# Tuning a minibinder against 4-oxalocrotonate tautomerase

The target is 4-oxalocrotonate tautomerase, a bacterial enzyme, here from Oceanospirillaceae. Its binding site combines helices rich in charged side chains with loops containing glycine and proline.

Target sequence: MPVVMFELPDTEAVRAGRRELTTRACVLFAEVLEAPVERIRAYVRRYDLEDAAAGGVWMADGGPDGPFYQFFVLGDRPASHVQALHRGFTDLLVDVLGYAPGSIRGVCSRINPADWGIAGVTADIARKSEQAARAGQN

Starting binder, 73 residues: SKYEGLTKEEQKEELRKLFEKDFVEAVKYLTDKLKRRLKEGKSEKEKEKAVKDFKKNISRIKVLLNERMKRLE

Folding the sequences together gives this model.
């Protein structure tokens, strides 16, 4: 279940662009991973300007917006997918919100299937149960 | 840091310079993207969409710059 979070200041631009950013992020994620879009989650967390600083300057004092993203994928994704996602999320933030590419930072977190929960079951256990059920059918 | 030892007014001026530099960088990025889409476009409809997207995105970076400058006031 791929997930991306955008960490952004609570500005008029972010409020106006969050629908486009999140819906296009889902499409991008699905296209790169070759996965059903129904499995994708994209979030915007908006920080009150009094709760954030970038470049050592409080955003309430006029500090930079400091756009940041984090995305999670299962650990077996190839490096080419991760690179395409870094480029794609950066491009989306530029396109939708007008940030300079050089101001954008992001991270990919690769997740062990044993640590990824779906419907209360870890992904590694769900695969094993599915394999055992199929083997029992002949 | 870059802002250590600066008065509040000096810090605001450095931030204005940063925001103007970021604006120029964003314009260059969008212009380069438009040029590539016009060169690689296979139909007039694809090229028209590239221009429409560029105009929309330029408007967005102008709004962002204005919001940043207002926060410095």
């Amino acid at each position: 279940m791929p997930v991306v979070m955008f960490e952004l200041p609570d500005t008029e631009a972010v409020r106006a662009g969050r629908r486009e950013l999140t819906t296009r992020a889902c499409v991008l994620f699905a296209e790169v991973l070759e996965a059903p879009v129904e499995r994708i989650r994209a979030y915007v967390r908006r920080y009150d300007l009094e709760d954030a600083a970038a470049g050592g300057v409080w955003m309430a004092d006029g500090g930079p917006d400091g756009p940041f993203y984090q995305f999670f994928v299962l650990g077996d994704r190839p490096a080419s997918h991760v690179q395409a996602l870094h480029r794609g999320f950066t491009d989306l933030l530029v396109d939708v919100l007008g940030y300079a590419p050089g101001s954008i930072r992001g991270v990919c977190s690769r997740i062990n299937p044993a640590d990824w929960g779906i419907a209360g079951v870890t992904a590694d256990i769900a695969r094993k149960s599915e394999q055992a059920a199929r083997a029992g059918q002949n | 840091s870059k802002y250590e030892g600066l008065t509040k007014e000096e810090q605001k001026e450095e931030l204005r310079k940063l925001f103007e530099k970021d604006f120029v960088e964003a314009v260059k990025y969008l212009t380069d993207k438009l040029k590539r889409r016009l060169k690689e476009g296979k139909s007039e409809k694809e090229k028209e969409k590239a221009v429409k997207d560029f105009k929309k995105n330029i408007s967005r970076i102008k709004v962002l710059l204005n919001e940043r400058m207002k926060r410095l006031e």

The binder meets the site mainly through two helices. Each step makes one or more substitutions in the best design so far, called the reference. All structures and binding outcomes are computational predictions, and none has been measured.

## Step 1: Y3->V and R71->F

Compared with the reference, the binder carrying Y3->V and R71->F shows a large loss of predicted affinity. Y3, in a binder loop, rests against target V57, while R71 in helix 2 forms a salt bridge with target D65. Valine has less reach and phenylalanine has no charge, so either could be responsible. The variant cannot be placed reliably.

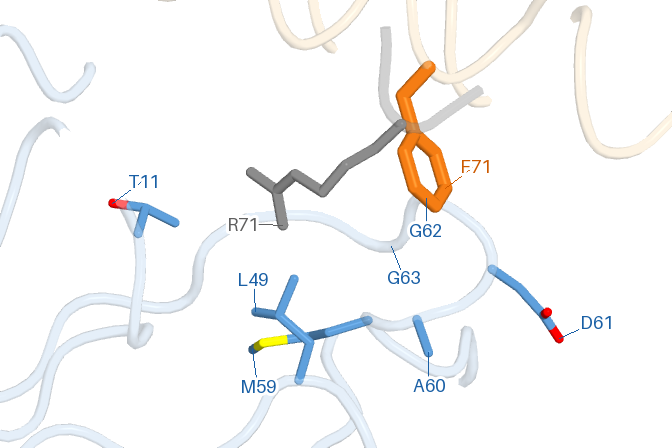
R71->F near target L49, M59 and G62, with the old side chain gray, the new one orange and target residues blue. Here and below, any dashes link polar atoms that lie close in one sampled model; some don't hold up in repeat predictions, and the text doesn't count them.

## Step 2: R60->Y

Modeling suggests that, upon R60->Y, the binder loses affinity. R60 in helix 2 pairs with target E20, hydrogen-bonds to the backbone of target D95 and lies against target V96. Tyrosine yields no dependable pose, probably because a neutral ring cannot replace arginine's charge and flexible reach.

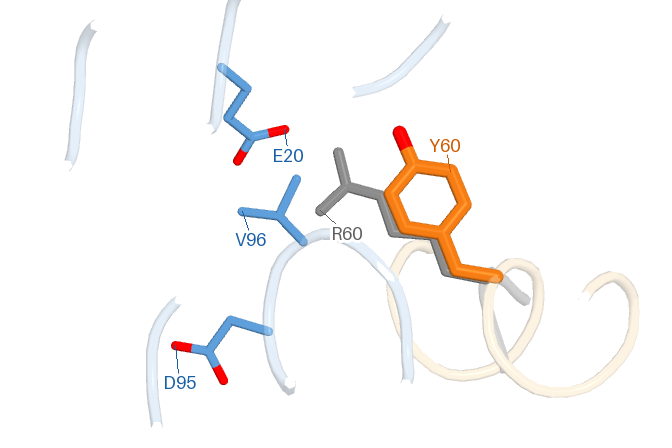
R60->Y beside target E20, D95 and V96.

## Step 3: Q11->Y and R60->Y

Q11->Y with R60->Y is predicted to render the binder far less potent at binding. Besides removing the arginine, this puts a bulky ring where Q11 in helix 1 meets target V57. The drop exceeds that of R60->Y alone, suggesting an added cost at position 11, though the new contacts are uncertain.

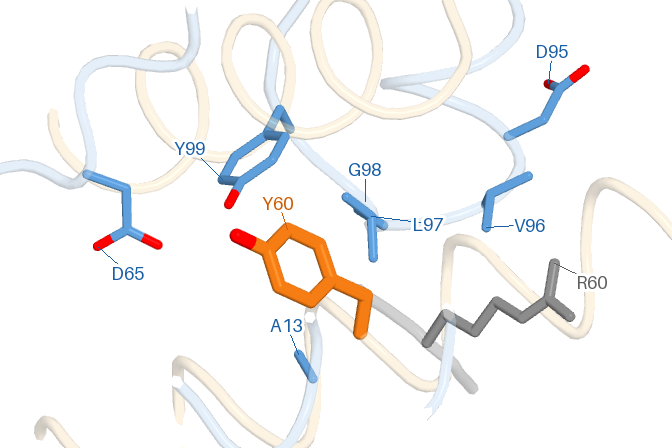
R60->Y, laid onto the reference pose, near target D95, V96 and G98.

## Step 4: K56->R

According to the structural model, K56->R leaves binding about the same. K56 in helix 2 only grazes target E20, and arginine lands near the similarly positive target R24. Elsewhere, binder L30 gains contact with target V94, and binder N57 hydrogen-bonds to target D95. These effects may cancel, and the substitution is not kept.

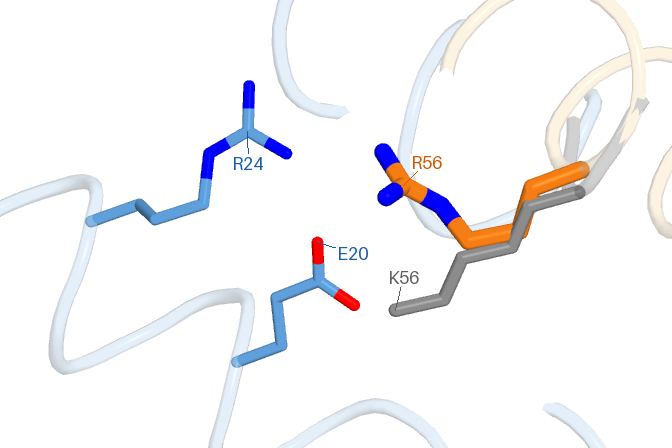
K56->R with target E20 and R24.

## Step 5: L15->R

Under L15->R, the interface is expected to become much weaker. L15 in helix 1 sits against target V57 and P64. A long, charged side chain plausibly suits this nonpolar patch poorly, and no reliable bound arrangement emerges.

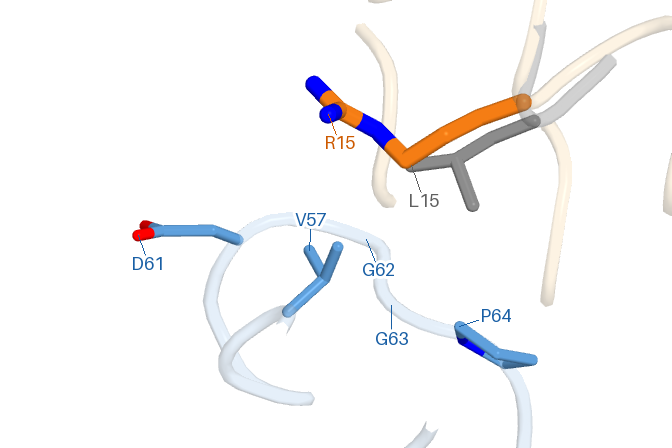
L15->R near target V57, G62 and P64.

## Step 6: L64->W

Against the reference, the binder carrying L64->W shows a loss of computed affinity. Leucine in helix 2 covers target G98 and Y99, whereas tryptophan touches target A100 and hydrogen-bonds to target D65. Other contacts appear, but binder D22 and E25 lose their packing around target A100. The larger ring seems to disturb how helix 1 sits.

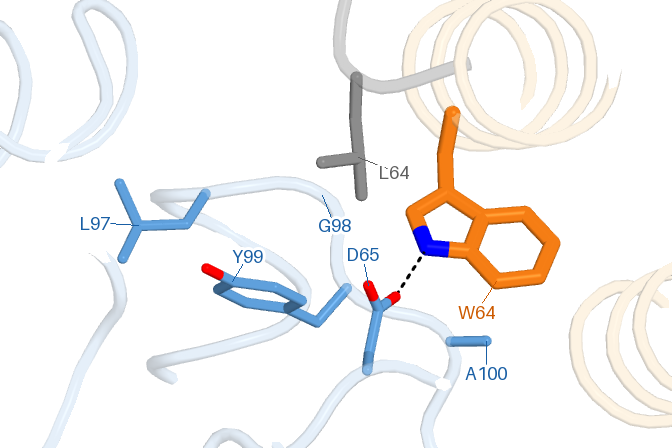
L64->W among target D65, G98, Y99 and A100.

## Step 7: E25->L and Y29->K

Upon E25->L and Y29->K, modeling suggests a steep fall in affinity. In helix 1, E25 lies over target A100 and P101 and hydrogen-bonds to the backbone of target G102. Y29 hydrogen-bonds to target D91 and covers target V94 and P101. Leucine's side chain cannot hydrogen-bond and lysine lacks a flat ring, so both are suspect, but the pose is unresolved.

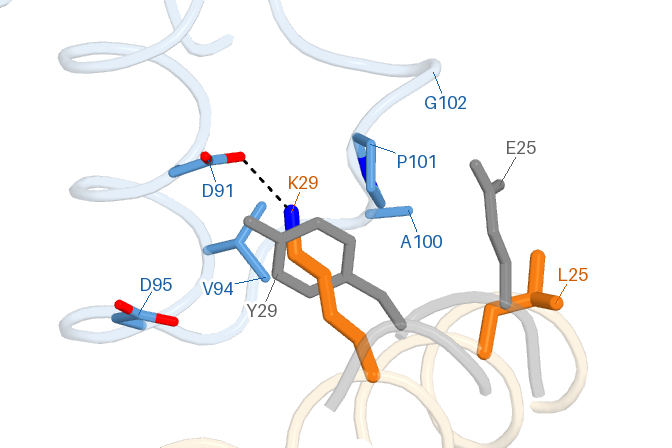
E25->L and Y29->K facing target D91, V94, P101 and G102.

## Step 8: K56->R and N57->Y

K56->R with N57->Y is predicted to make the binder far more potent at binding. In helix 2, Y57 keeps asparagine's contact with target D95 and reaches further to hydrogen-bond with target R24. R56 now forms a salt bridge with target E20, despite lying near target R24. Binder L30 also meets target V94, and binder K33 pairs with target D91.

Since K56->R alone changes little, the tyrosine appears decisive, by itself or together with the arginine. Both substitutions enter the reference.

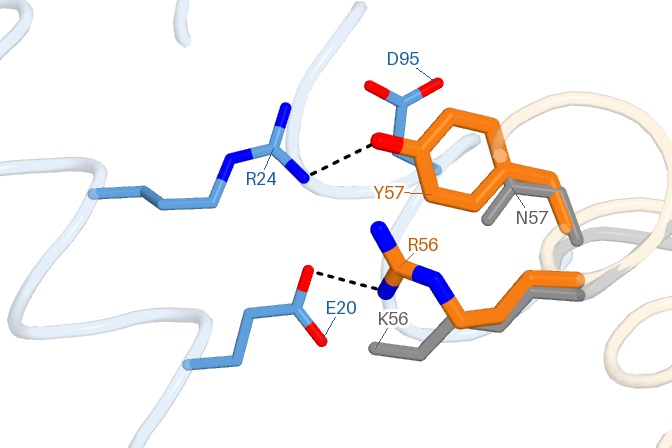
K56->R and N57->Y beside target E20, R24 and D95.

## Step 9: I61->A

In the structural model, I61->A increases binding. Isoleucine in helix 2 presses against target G98, while alanine just brushes it. No new contact explains the gain, though a smaller side chain may let the helix settle more comfortably against this loop. A61 is carried forward.

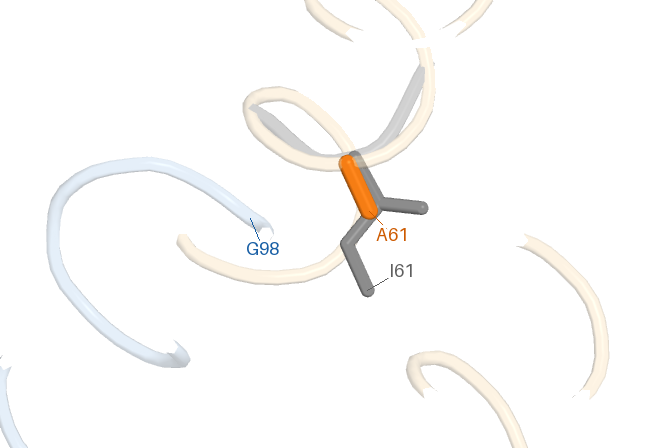
I61->A opposite target G98.

## Step 10: R56->L and A61->S

With R56->L and A61->S, the interface is expected to stay about as strong. Leucine gives up the salt bridge to target E20, while serine, still small, adds a hydrogen bond to the backbone of target G98. One may offset the other, or neither may matter much. The reference is unchanged.

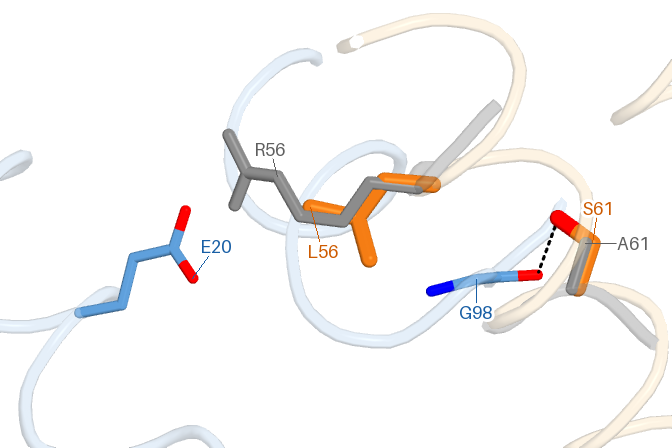
R56->L and A61->S with target E20 and G98.

## Step 11: L15->S

The binder carrying L15->S shows lower predicted affinity than the reference. By now L15 only skims target V57, G62 and P64. Serine hydrogen-bonds to the backbone of target G62, but binder R60 and R71 lose their own bonds to the target backbone, and binder K33 and R56 sit near the positive target R24. Even light nonpolar contact here may help position the binder.

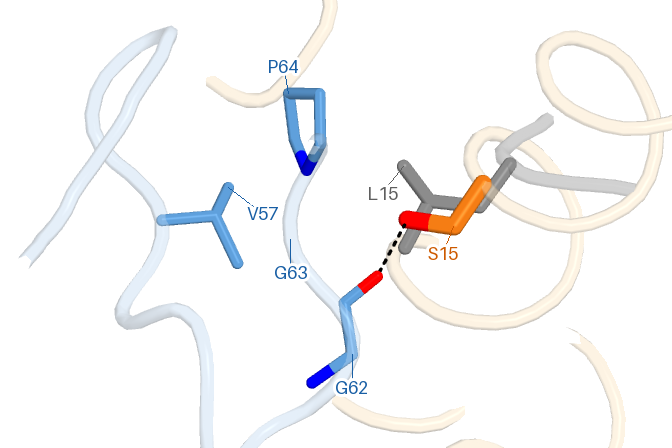
L15->S near target V57, G62 and P64.

## Step 12: L15->E and R60->W

Modeling suggests that L15->E with R60->W costs a great deal of affinity. Glutamate brings charge to a nonpolar patch, and tryptophan cannot form the salt bridge with target E20. The variant has no trustworthy pose, but the result fits the earlier losses at both positions.

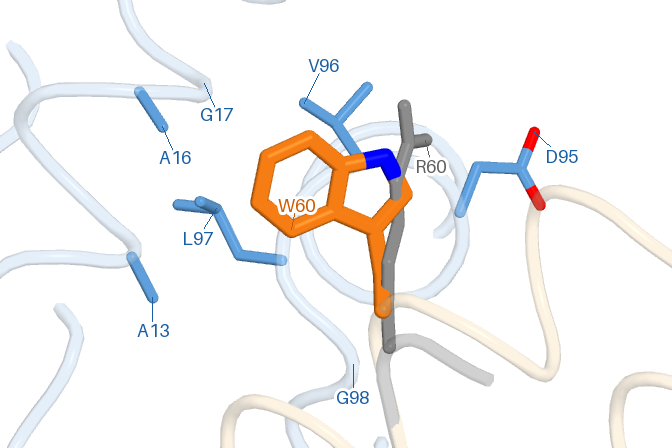
R60->W near target A13, D95 and V96.

## Step 13: Y57->L

Y57->L is predicted to leave the binder much less potent at binding. Leucine still touches target D95 but loses the hydrogen bond to target R24. A purely nonpolar group is probably a poor neighbor for these charged residues.

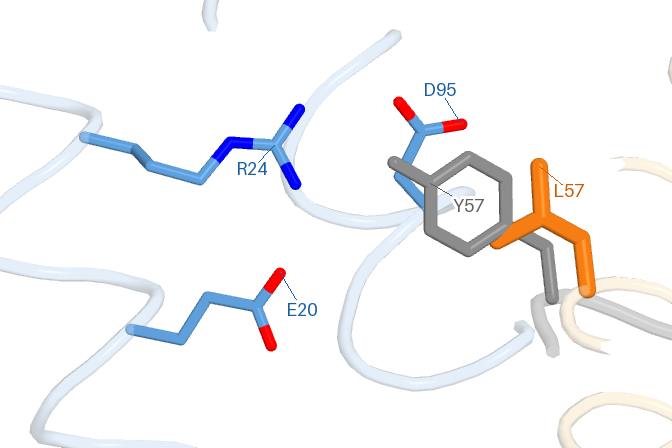
Y57->L beside target E20, R24 and D95.

## Step 14: F19->Y and A26->Y

According to the model, F19->Y with A26->Y sharply decreases binding. In helix 1, F19 rests on target P64, and A26 lightly touches the target stretch from G98 to P101. A ring at position 26 may not fit, and the added hydroxyl at 19 could also interfere. Their effects cannot be separated, and the binder's placement is uncertain.

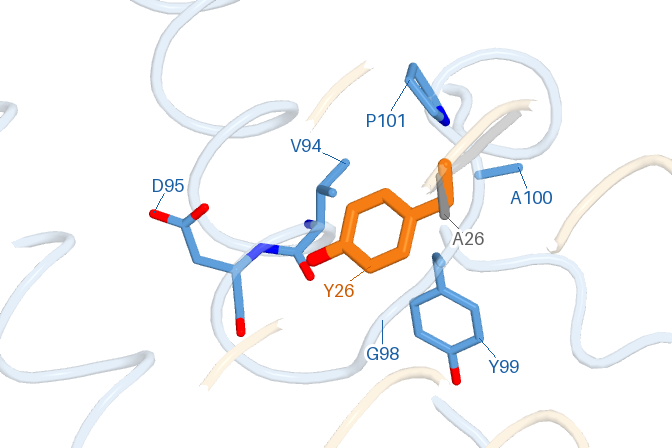
A26->Y, laid onto the reference pose, near target V94 and G98 through P101.

## Step 15: F19->H and G41->A

Under F19->H and G41->A, the modeled interface becomes weaker. Histidine trades packing against target P64 for a hydrogen bond to the backbone of target G62, while binder R60 and R71 lose their bonds to the target backbone. Position 41, in a binder loop, makes no lasting contact either way, although replacing glycine could affect the fold.

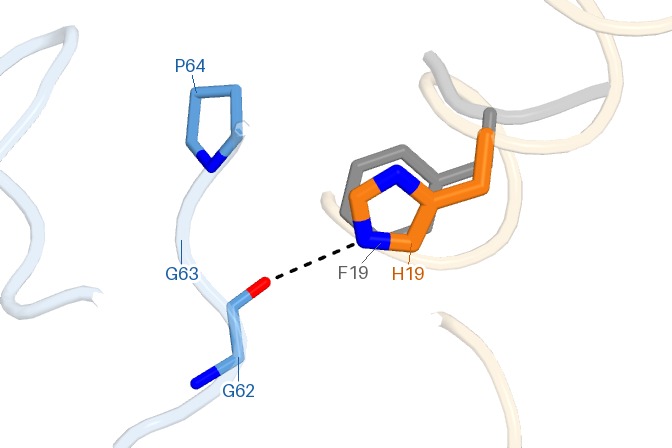
F19->H beside target G62, G63 and P64.

## Step 16: Y29->W and Y57->N

The binder carrying Y29->W and Y57->N shows essentially no change in predicted affinity. Tryptophan reproduces tyrosine's contacts with target D91, V94 and P101. Asparagine loses the hydrogen bond to target R24 but makes one to target D95. That bond or the larger ring at 29 may compensate for losing Y57. Neither substitution is kept.

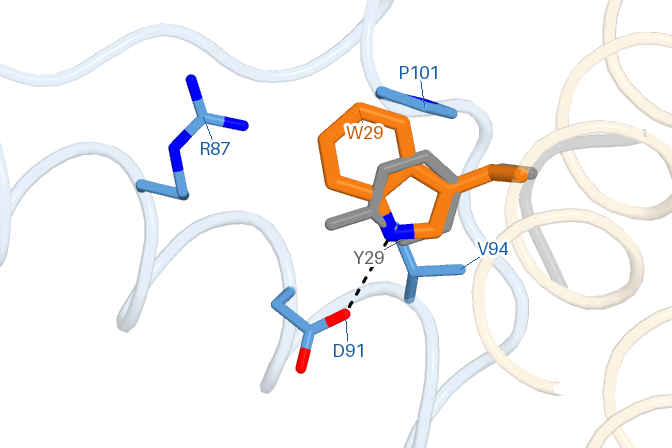
Y29->W among target R87, D91, V94 and P101.

## Step 17: Y57->G

Upon Y57->G, modeling indicates that the binder loses affinity. Glycine cannot reach target R24 and hardly meets target D95. The loss is smaller than with leucine, suggesting that this charged spot tolerates a gap better than a nonpolar side chain.

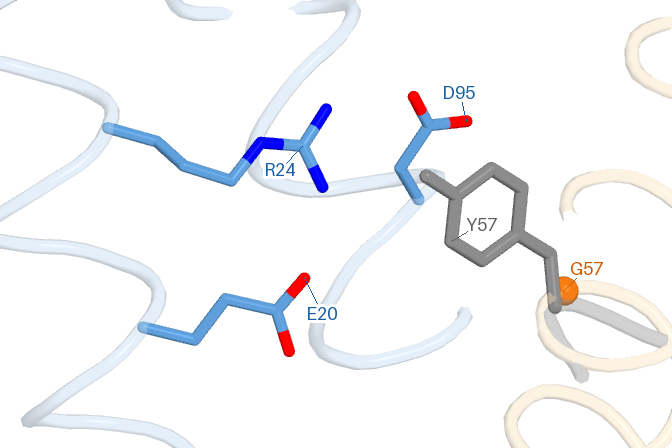
Y57->G with target E20, R24 and D95.

## Step 18: D22->E and K33->A

D22->E with K33->A is expected to render the binder far less potent at binding. Both lie in helix 1. Glutamate preserves the contact with target A100, but alanine abandons the salt bridges to target D91 and D95. Binder R60 and R71 also lose contacts. The missing lysine is the likelier cause, though it is not tested alone.

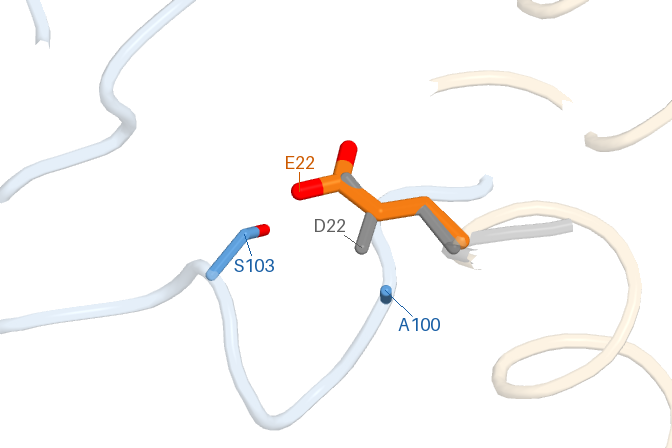
D22->E near target A100 and S103.

## Step 19: D22->I and Y29->K

In the structural model, D22->I with Y29->K greatly decreases binding. Isoleucine removes a charge beside target A100, and lysine removes the ring covering target V94 and P101. No credible pose results, as in step 7. This casts suspicion on the shared Y29->K without isolating it.

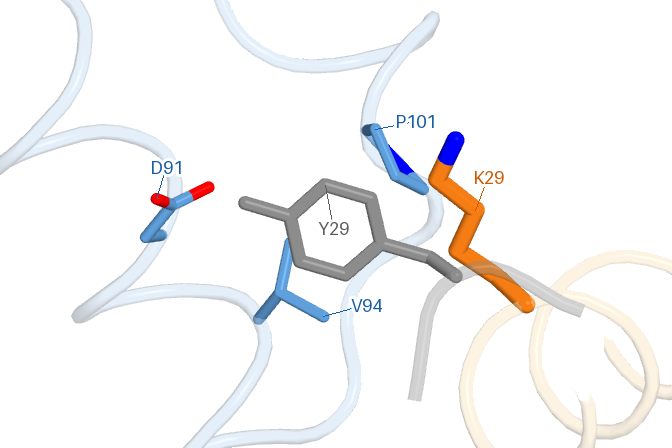
Y29->K facing target D91, V94 and P101.

## The final design

The best design carries K56->R, N57->Y and I61->A. It is predicted to bind far better than the starting binder, and its interface is modeled with confidence.

Final sequence: SKYEGLTKEEQKEELRKLFEKDFVEAVKYLTDKLKRRLKEGKSEKEKEKAVKDFKRYISRAKVLLNERMKRLE

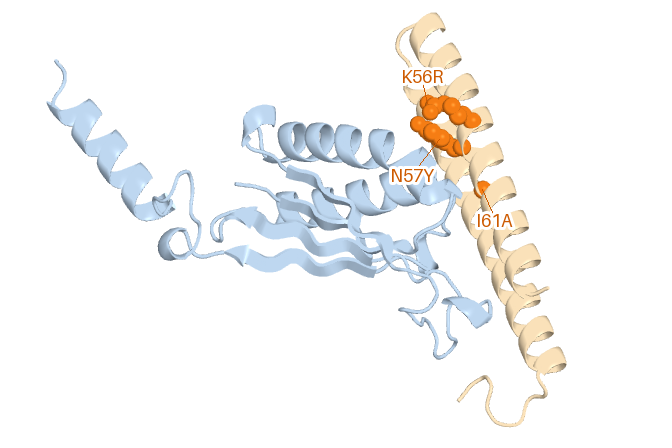
The final complex, with the target pale blue, the binder pale orange and the side chains that differ from the start as orange spheres.

## What this target wants

At the target's charged helices, the predictions favor complementary charges and hydrogen bonds: binder R60 against target E20, binder K33 against target D91 and D95, and a tyrosine at 57 reaching target R24. Binder R56 also pairs with target E20 but appears more replaceable. Position 29 suits an aromatic hydrogen-bond donor, tyrosine or possibly tryptophan.

Along the target's loops, the models favor nonpolar binder side chains at 15, 19 and 64, and a small one at 61 opposite target G98. Binder E25 bonds to the backbone of target G102, while binder R68 and R71 pair with target D65.

The predictions argue against polar or charged residues at 15, aromatic rings at 60, tryptophan at 64, and leucine or glycine at 57. Paired substitutions also cast doubt on bulk at 26, lysine at 29 and alanine at 33. A new hydrogen bond is not enough by itself, since the variants that gain one at 15, 19 or 64 lose established contacts and are all predicted to bind less well.